Shaping an antibody Fv against the UPF0122 protein IAB14_05040

An arginine reaches out from a highly charged loop at the start of the target sequence, beside a helical patch of isoleucines and leucines. The target is the UPF0122 protein IAB14_05040 from Eubacteriales, or possibly one domain of it, and the binder is an antibody Fv. Every structure and binding effect here comes from computation, not from laboratory measurement.

Target: MEREKDIRIGILNDYYGSMLTDYQREMVRLYYDRDLSLAEIAEQYGVSRQAVREVLVRSRQKLLEWEDRLHLLAKLASVADKIEALIDRTDDPVLTTALQAILAEVKDI

Starting design: VH: EVQLQQSGPELEKPGASVKISCKASGYEFTGFAMNWVKQSNGKSLEWIGNILPFIAFRSYNQKFKGRATLTVDKSSSTAYMQLKSLTSEDSAVYYCARDLSKNSPFDYWGQGTTLTVSS VL: DIQMTQSPASLSASVGETVTITCRASKNVYNKVAWYQQKQGKSPQLLVYNAKTLDEGVPSRFSGSGSGTQFSLKINSLQPEDFGSYYCQHNSGSSSTFGGGTKLEIK

Modelled complex:
């Protein structure tokens, strides 16, 4: 379980995390991005491992539900793929630079 | 059981392109990143890049940017690495490798695909 | 870009000996260093991650140490199956760098 962590949850938190409480957002970040264990997070916050697990389970459910309803990441991925295809087709260095800048903005949303 | 099964050996001419596949099984394909690694002369390991199958975002080693293209097919749980404008220096063994978790090392590797580029 | 300088490039040792392989990062990488074993004709296999954590199934005679810029892999009481090549790695998720490798040969 803690050895393998679903990379999707950290990515979802980057995009939807502002809709969680600060507490939830930070616990997701510590667990999925910083790769802390339940025990390490529990010690840092002075709570039980089970309390940390419950926050993470609820937060994960919200993040997945928001993507299922809004499809923000799916749409961004589709746009990024189309931009990548255009970059691959062009030999114009000015156009390539412009497309790469747009792609960077899409990935930074 | 996690498995990464790569396509077979490739023999190509300079200037050609090659596309190597990596079929994943035994885990949720979109839950992990897929990396590609070049091994030259049986020793030197070079990271080529990775792709996040969930959102198809890619990162590349500067040495390969513009020549390497990473793609995925989620429906078949397969990752692909295309390398164009081949030279003899591209002769190597190429591996796909899964991330353990976000920003983590590679816990499962494919068996390797040997590419030979000769005239 | 982060460079990983691994030493020695080759090492000869006998079964039962203890060996240490080192890796130096050009910048602070905290504990984000992994070690891999590669046997002749096979793919690399993960041994250690986060500098000190043994992967599942890795014998306890392997140990990782270090933080910041200096890292080591120690193999106590070498066994015949331990001979092969070893690599350190730093991975940031958007970039990855391997050390040059250490070939461990039977004396």
């Amino acid at each position: 379980m803690e050895r393998e962590k679903d990379i999707r949850i950290g990515i979802l938190n980057d995009y939807y995390g502002s809709m969680l409480t600060d507490y939830q957002r930070e616990m997701v970040r510590l667990y999925y991005d910083r790769d802390l264990s339940l025990a390490e997070i529990a010690e840092q916050y002075g709570v039980s491992r089970q309390a940390v697990r419950e926050v993470l389970v609820r937060s994960r459910q919200k993040l997945l539900e928001w993507e299922d309803r809004l499809h923000l990441l799916a749409k961004l991925a589709s746009v990024a793929d189309k931009i990548e295809a255009l970059i691959d087709r062009t030999d114009d260095p000015v156009l390539t630079t412009a497309l790469q800048a747009i792609l960077a903005e899409v990935k930074d949303i | 059981e996690v498995q990464l099964q790569q396509s077979g050996p490739e023999l190509e001419k300079p200037g050609a392109s090659v596309k190597i596949s990596c079929k994943a099984s035994g885990y949720e394909f979109t839950g992990f990143a897929m990396n590609w690694v070049k091994q030259s002369n049986g020793k030197s390991l070079e990271w080529i890049g990775n792709i996040l199958p969930f959102i198809a975002f890619r990162s590349y080693n500067q040495k390969f940017k513009g020549r390497a293209t990473l793609t995925v097919d989620k429906s078949s749980s397969t990752a692909y690495m295309q390398l164009k404008s081949l030279t003899s220096e591209d002769s190597a063994v190429y591996y796909c490798a899964r991330d353990l978790s976000k920003n983590s090392p590679f816990d499962y590797w494919g068996q390797g695909t040997t590419l030979t580029v000769s005239s | 870009d982060i460079q990983m300088t691994q030493s020695p490039a080759s090492l000869s040792a006998s079964v039962g000996e203890t060996v240490t392989i080192t890796c130096r990062a050009s910048k602070n990488v905290y504990n984000k260093v992994a070690w891999y074993q590669q046997k002749q004709g096979k793919s690399p296999q993960l041994l250690v991650y986060n500098a000190k954590t043994l992967d599942e199934g890795v014998p306890s005679r392997f140990s990782g140490s270090g933080s910041g810029t200096q890292f080591s892999l120690k193999i106590n009481s070498l066994q015949p199956e331990d001979f092969g090549s070893y690599y350190c790695q730093h991975n940031s998720g958007s970039s990855s760098t391997f050390g040059g490798g250490t070939k461990l040969e039977i004396k």

Binder residues carry H: for the heavy chain or L: for the light chain, numbered sequentially along each, and target residues have no prefix. Each trial is compared with the parent sequence, the best design up to that point.

Trial 1. Can you tell whether H:F54L with H:I55V damages the interface? Result: Yes, binding likely suffers greatly. In the parent sequence, H:F54 in CDR-H2 lies against R8, I11, L12 and L73, and H:I55 meets I11 and L73. The variant cannot be placed reliably on the target. Both new side chains are smaller and may underfill this hydrophobic patch, though their effects cannot be separated.

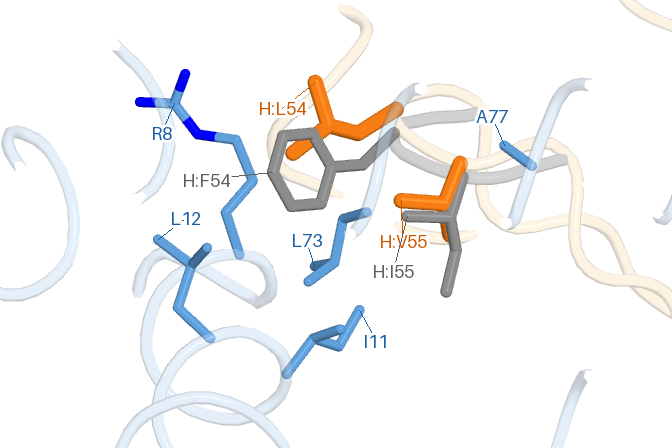
H:F54L and H:I55V, laid onto the parent's pose near R8, I11, L12, L73 and A77, with old side chains gray, new ones orange and target residues blue. Throughout, dashed lines are the polar contacts of just the one model drawn; the text goes by what most predictions agree on, which may be fewer bonds.

Trial 2. Is there any binding benefit from H:T30G? Result: No predicted benefit, and no harm. This CDR-H1 position only grazes I7 and R8 with either residue, so the threonine seems to contribute little. A new salt bridge from H:E28 to R8 brings no clear gain, and the parent sequence stays.

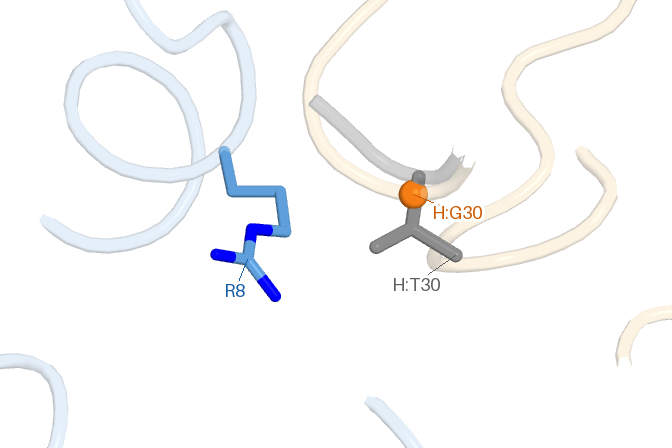
H:T30G beside R8.

Trial 3. Does H:I55T with H:L100R compromise recognition of the target? Result: Yes, predicted recognition is badly compromised. H:I55 rests on I11 and L73, and H:L100 in CDR-H3 rests on R3, but no dependable arrangement emerges for the variant. Threonine brings a hydroxyl to a greasy surface, while arginine could repel R3. Either or both may be responsible.

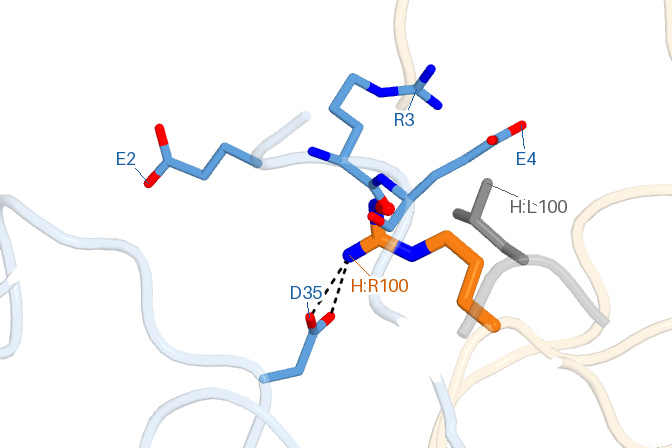
H:L100R with E2, R3, E4 and D35.

Trial 4. How would you characterise the effect of H:G31D? Result: Unfavourable, as predicted binding suffers. The aspartate keeps this CDR-H1 position's backbone hydrogen bond to I7 and adds a salt bridge to R8, but it also sits near the negative D6. Elsewhere, H:L52 gains contact with I11 as H:I55 loses it, and H:K102 reaches G10. Repulsion from D6 may outweigh the new attractions.

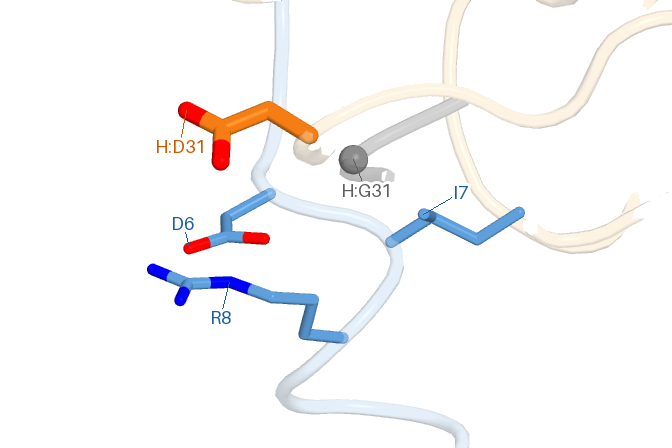
H:G31D among D6, I7 and R8.

Trial 5. True or false: H:G31L with L:D55N makes a weaker binder? Result: False; predicted binding barely shifts. The leucine keeps the backbone bond to I7 and leans on R8, while in CDR-L2 the salt bridge to R3 becomes a hydrogen bond. CDR-H2 trades contacts, with H:F57, for example, gaining A77 and losing K107. Both changes may be tolerated, or they may cancel. Neither is kept.

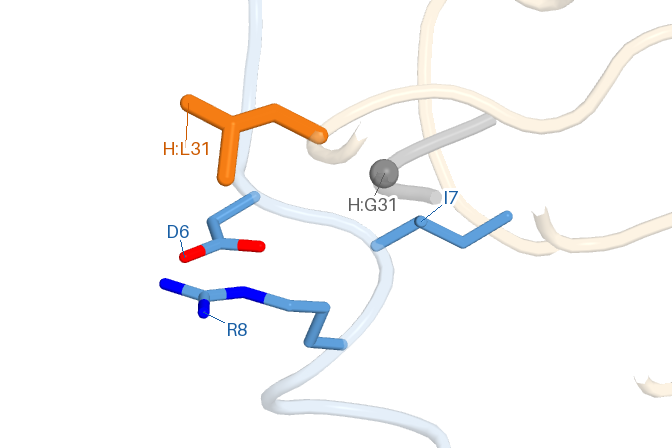
H:G31L among D6, I7 and R8.

Trial 6. Would you say H:F32I with H:R58G damages the interface? Result: Yes, binding likely suffers severely. H:F32 in CDR-H1 lies against E4, while H:R58 in CDR-H2 meets E84 and makes a backbone hydrogen bond to K107. The variant's position on the target is uncertain. Losing a flat ring and a long charged side chain plausibly weakens two separate parts of the interface, in unknown shares.

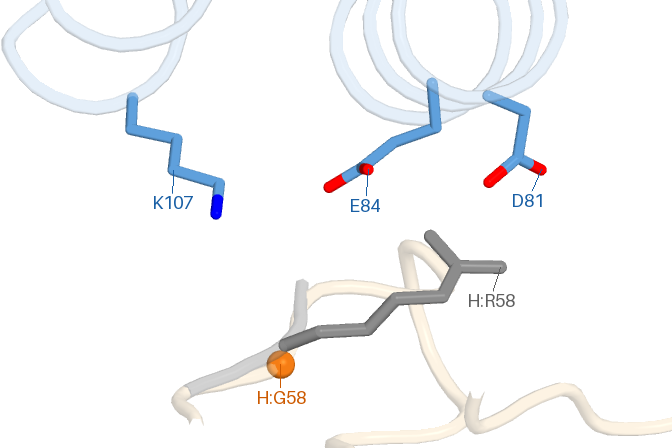
H:R58G, laid onto the parent's pose near D81, E84 and K107.

Trial 7. Does H:I55A bring any binding benefit? Result: None. It is a predicted liability. The isoleucine covers I11 and L73, whereas the alanine variant has no trustworthy modelled placement. A methyl group probably cannot span that surface. This single change shows that the position matters in its own right, and it fits the earlier losses involving valine and threonine.

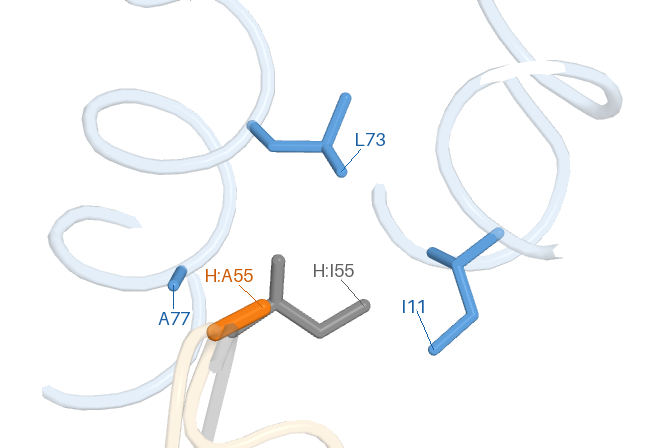
H:I55A near I11, L73 and A77.

Trial 8. Does H:D107G compromise recognition? Result: No, predicted recognition improves greatly. The CDR-H3 aspartate forms a salt bridge with R3 but lies close to the like-charged E4. Glycine gives up both, only brushing R3, and H:R98 no longer crowds R3 with its positive charge. CDR-H1 gains contacts with R8 and K5, though H:R58 leaves E84 and H:K102 leaves I7. Relief of two repulsions, perhaps helped by a more flexible backbone, appears to be worth more than the salt bridge. This variant becomes the parent sequence.

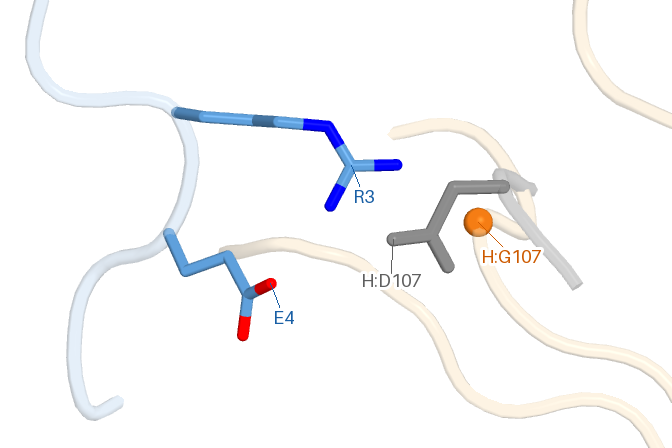
H:D107G beside R3 and E4.

Trial 9. What effect does H:R98T with H:G107L have on binding? Result: Strongly unfavourable, with predicted binding falling sharply. H:R98 in CDR-H3 makes a salt bridge with E4, and H:G107 is only just in reach of R3. The variant finds no convincing fit. Threonine cannot supply the positive charge, and leucine may crowd the base of the loop, but neither is tested alone.

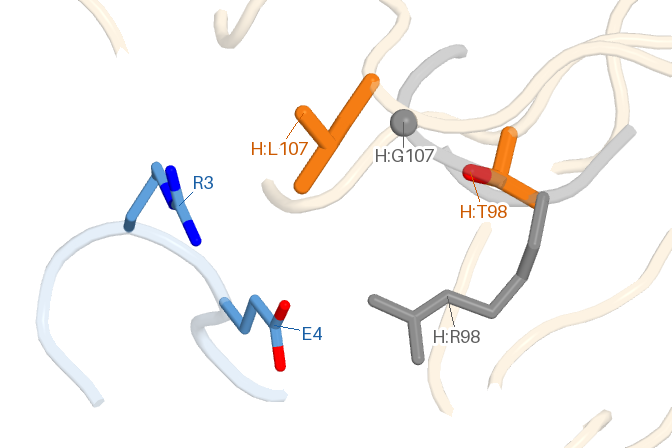
H:R98T and H:G107L near R3 and E4.

Trial 10. True or false: H:L100G weakens binding? Result: True, it is predicted to become weaker. The leucine lies along R3 and E4 and shares a backbone hydrogen bond with K5, while glycine merely skims E4, K5 and I7. H:S101 takes over the bond to K5 and L:L46 meets R3, but H:K102 loses its salt bridge with D33. The leucine probably both covers the target's loop and holds CDR-H3 in register.

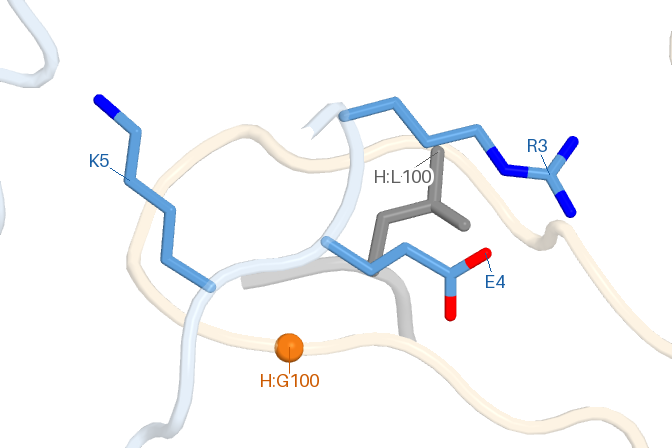
H:L100G with R3, E4 and K5.

Trial 11. Can you tell whether H:E28T with H:G31S damages the interface? Result: No, it likely benefits binding. In CDR-H1, threonine gives up most of the glutamate's contact with R8. Serine keeps the backbone bond to I7, nestles against D6, and hydrogen-bonds to both D6 and R8. H:T30 loses its own bond to R8, and H:R58 regains E84. A neutral hydroxyl can serve two oppositely charged neighbours, as aspartate cannot, although the gain belongs to the pair of changes. Both enter the parent sequence.

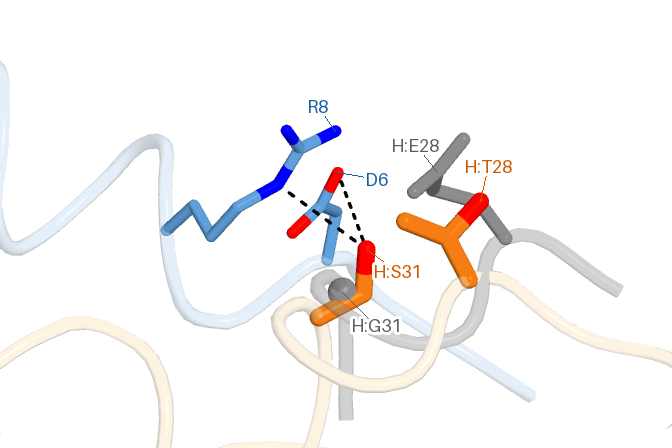
H:E28T and H:G31S near D6 and R8.

Trial 12. Any binding benefit from H:F32N with H:Y108Q? Result: None. The pair is a major predicted liability. H:F32 now lies along E4, K5, D6 and I7, while H:Y108 in CDR-H3 hydrogen-bonds to R3 and E4 and presses against E4. Their replacements hardly reach the target, and H:S31 loses its bonds to D6 and R8. The two rings seem to support this stretch in a way that smaller amides cannot.

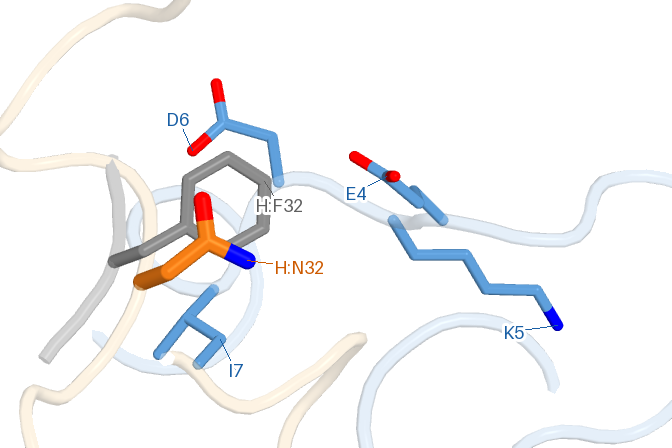
H:F32N with E4, K5, D6 and I7.

Trial 13. Does H:S101D compromise recognition? Result: Yes, predicted recognition is compromised. Both serine and aspartate touch K5 from CDR-H3, but the aspartate forms no salt bridge with it and comes close to D35. As with the aspartates at H:31 and H:107, a nearby target carboxylate probably makes the charge costly.

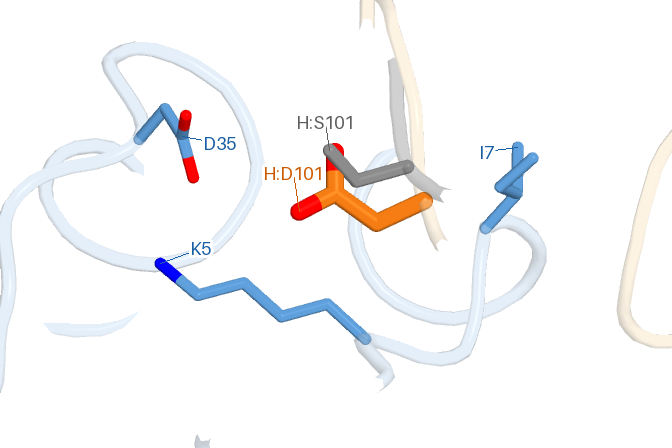
H:S101D near K5, I7 and D35.

Trial 14. How would you characterise the effect of H:L52I? Result: Favourable, as predicted binding improves. Leucine at this CDR-H2 position scarcely reaches I7, whereas isoleucine sits against it. H:I55 also gains Y15, H:F57 meets A80, and H:R58 makes its backbone bond to K107. The two side chains are the same size, so branching closer to the backbone may be what seats the loop better. The change joins the parent sequence.

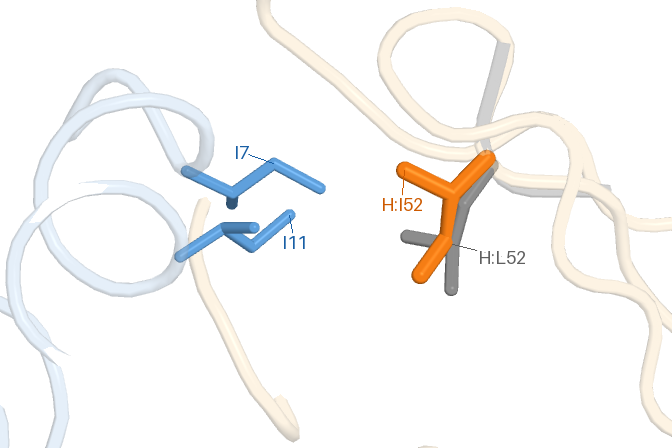
H:L52I beside I7 and I11.

Trial 15. True or false: H:T30D makes a weaker binder? Result: False; predicted binding stays about level. Aspartate makes fuller contact with R8 than threonine does, but forms no salt bridge, and H:I55 loses I11 and Y15. Together with the glycine trial, this suggests a tolerant position. The parent sequence stays.

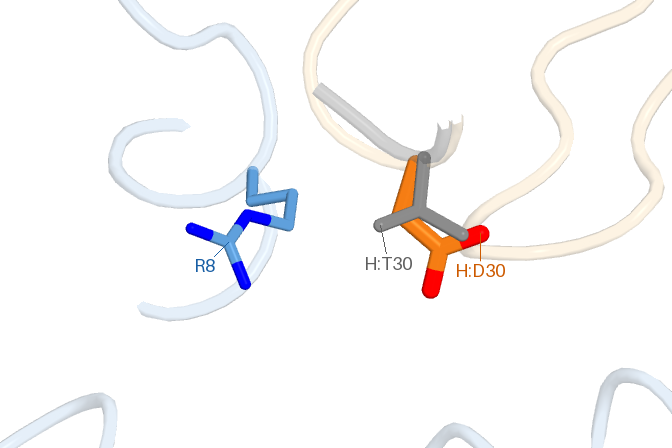
H:T30D beside R8.

The best design overall comes from trial 14 and carries H:E28T, H:G31S, H:L52I and H:D107G. It is predicted to bind far better than the starting design, with a confidently modelled interface.

Final design: VH: EVQLQQSGPELEKPGASVKISCKASGYTFTSFAMNWVKQSNGKSLEWIGNIIPFIAFRSYNQKFKGRATLTVDKSSSTAYMQLKSLTSEDSAVYYCARDLSKNSPFGYWGQGTTLTVSS VL: DIQMTQSPASLSASVGETVTITCRASKNVYNKVAWYQQKQGKSPQLLVYNAKTLDEGVPSRFSGSGSGTQFSLKINSLQPEDFGSYYCQHNSGSSSTFGGGTKLEIK

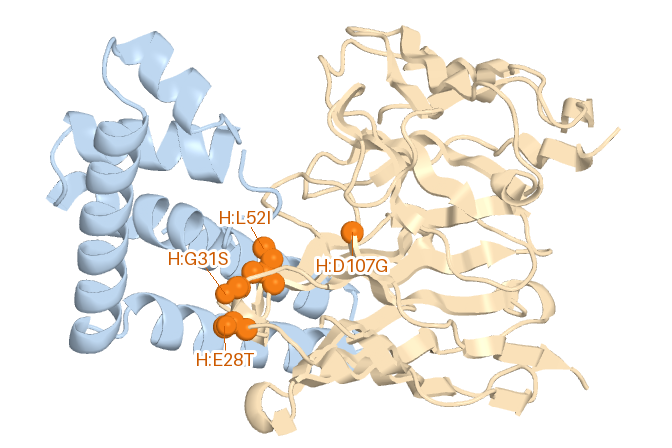
The final complex, with the target pale blue, the binder pale orange and side chains that differ from the start as orange spheres.

On the target's hydrophobic patch of I7, I11, L12, Y15 and L73, the predictions favour full-sized nonpolar side chains: isoleucine at H:52 and H:55, with phenylalanine retained at H:54. Along R3 to R8, they favour leucine at H:100 and glycine at H:107. Supported only by paired changes are the rings at H:32 and H:108, the arginine at H:98 facing E4, and a small hydroxyl at H:31 between D6 and R8. Further modelled salt bridges join H:R58 to D81, H:K102 to D33, H:K84 to D88, L:K32 to D35 and L:D55 to R3, though none is tested in isolation.

The predictions disfavour shrinking the hydrophobic and aromatic anchors, and placing an aspartate near E4, D6 or D35. On a surface where opposite charges sit side by side, they favour checking a new charge against all its neighbours before counting on a salt bridge.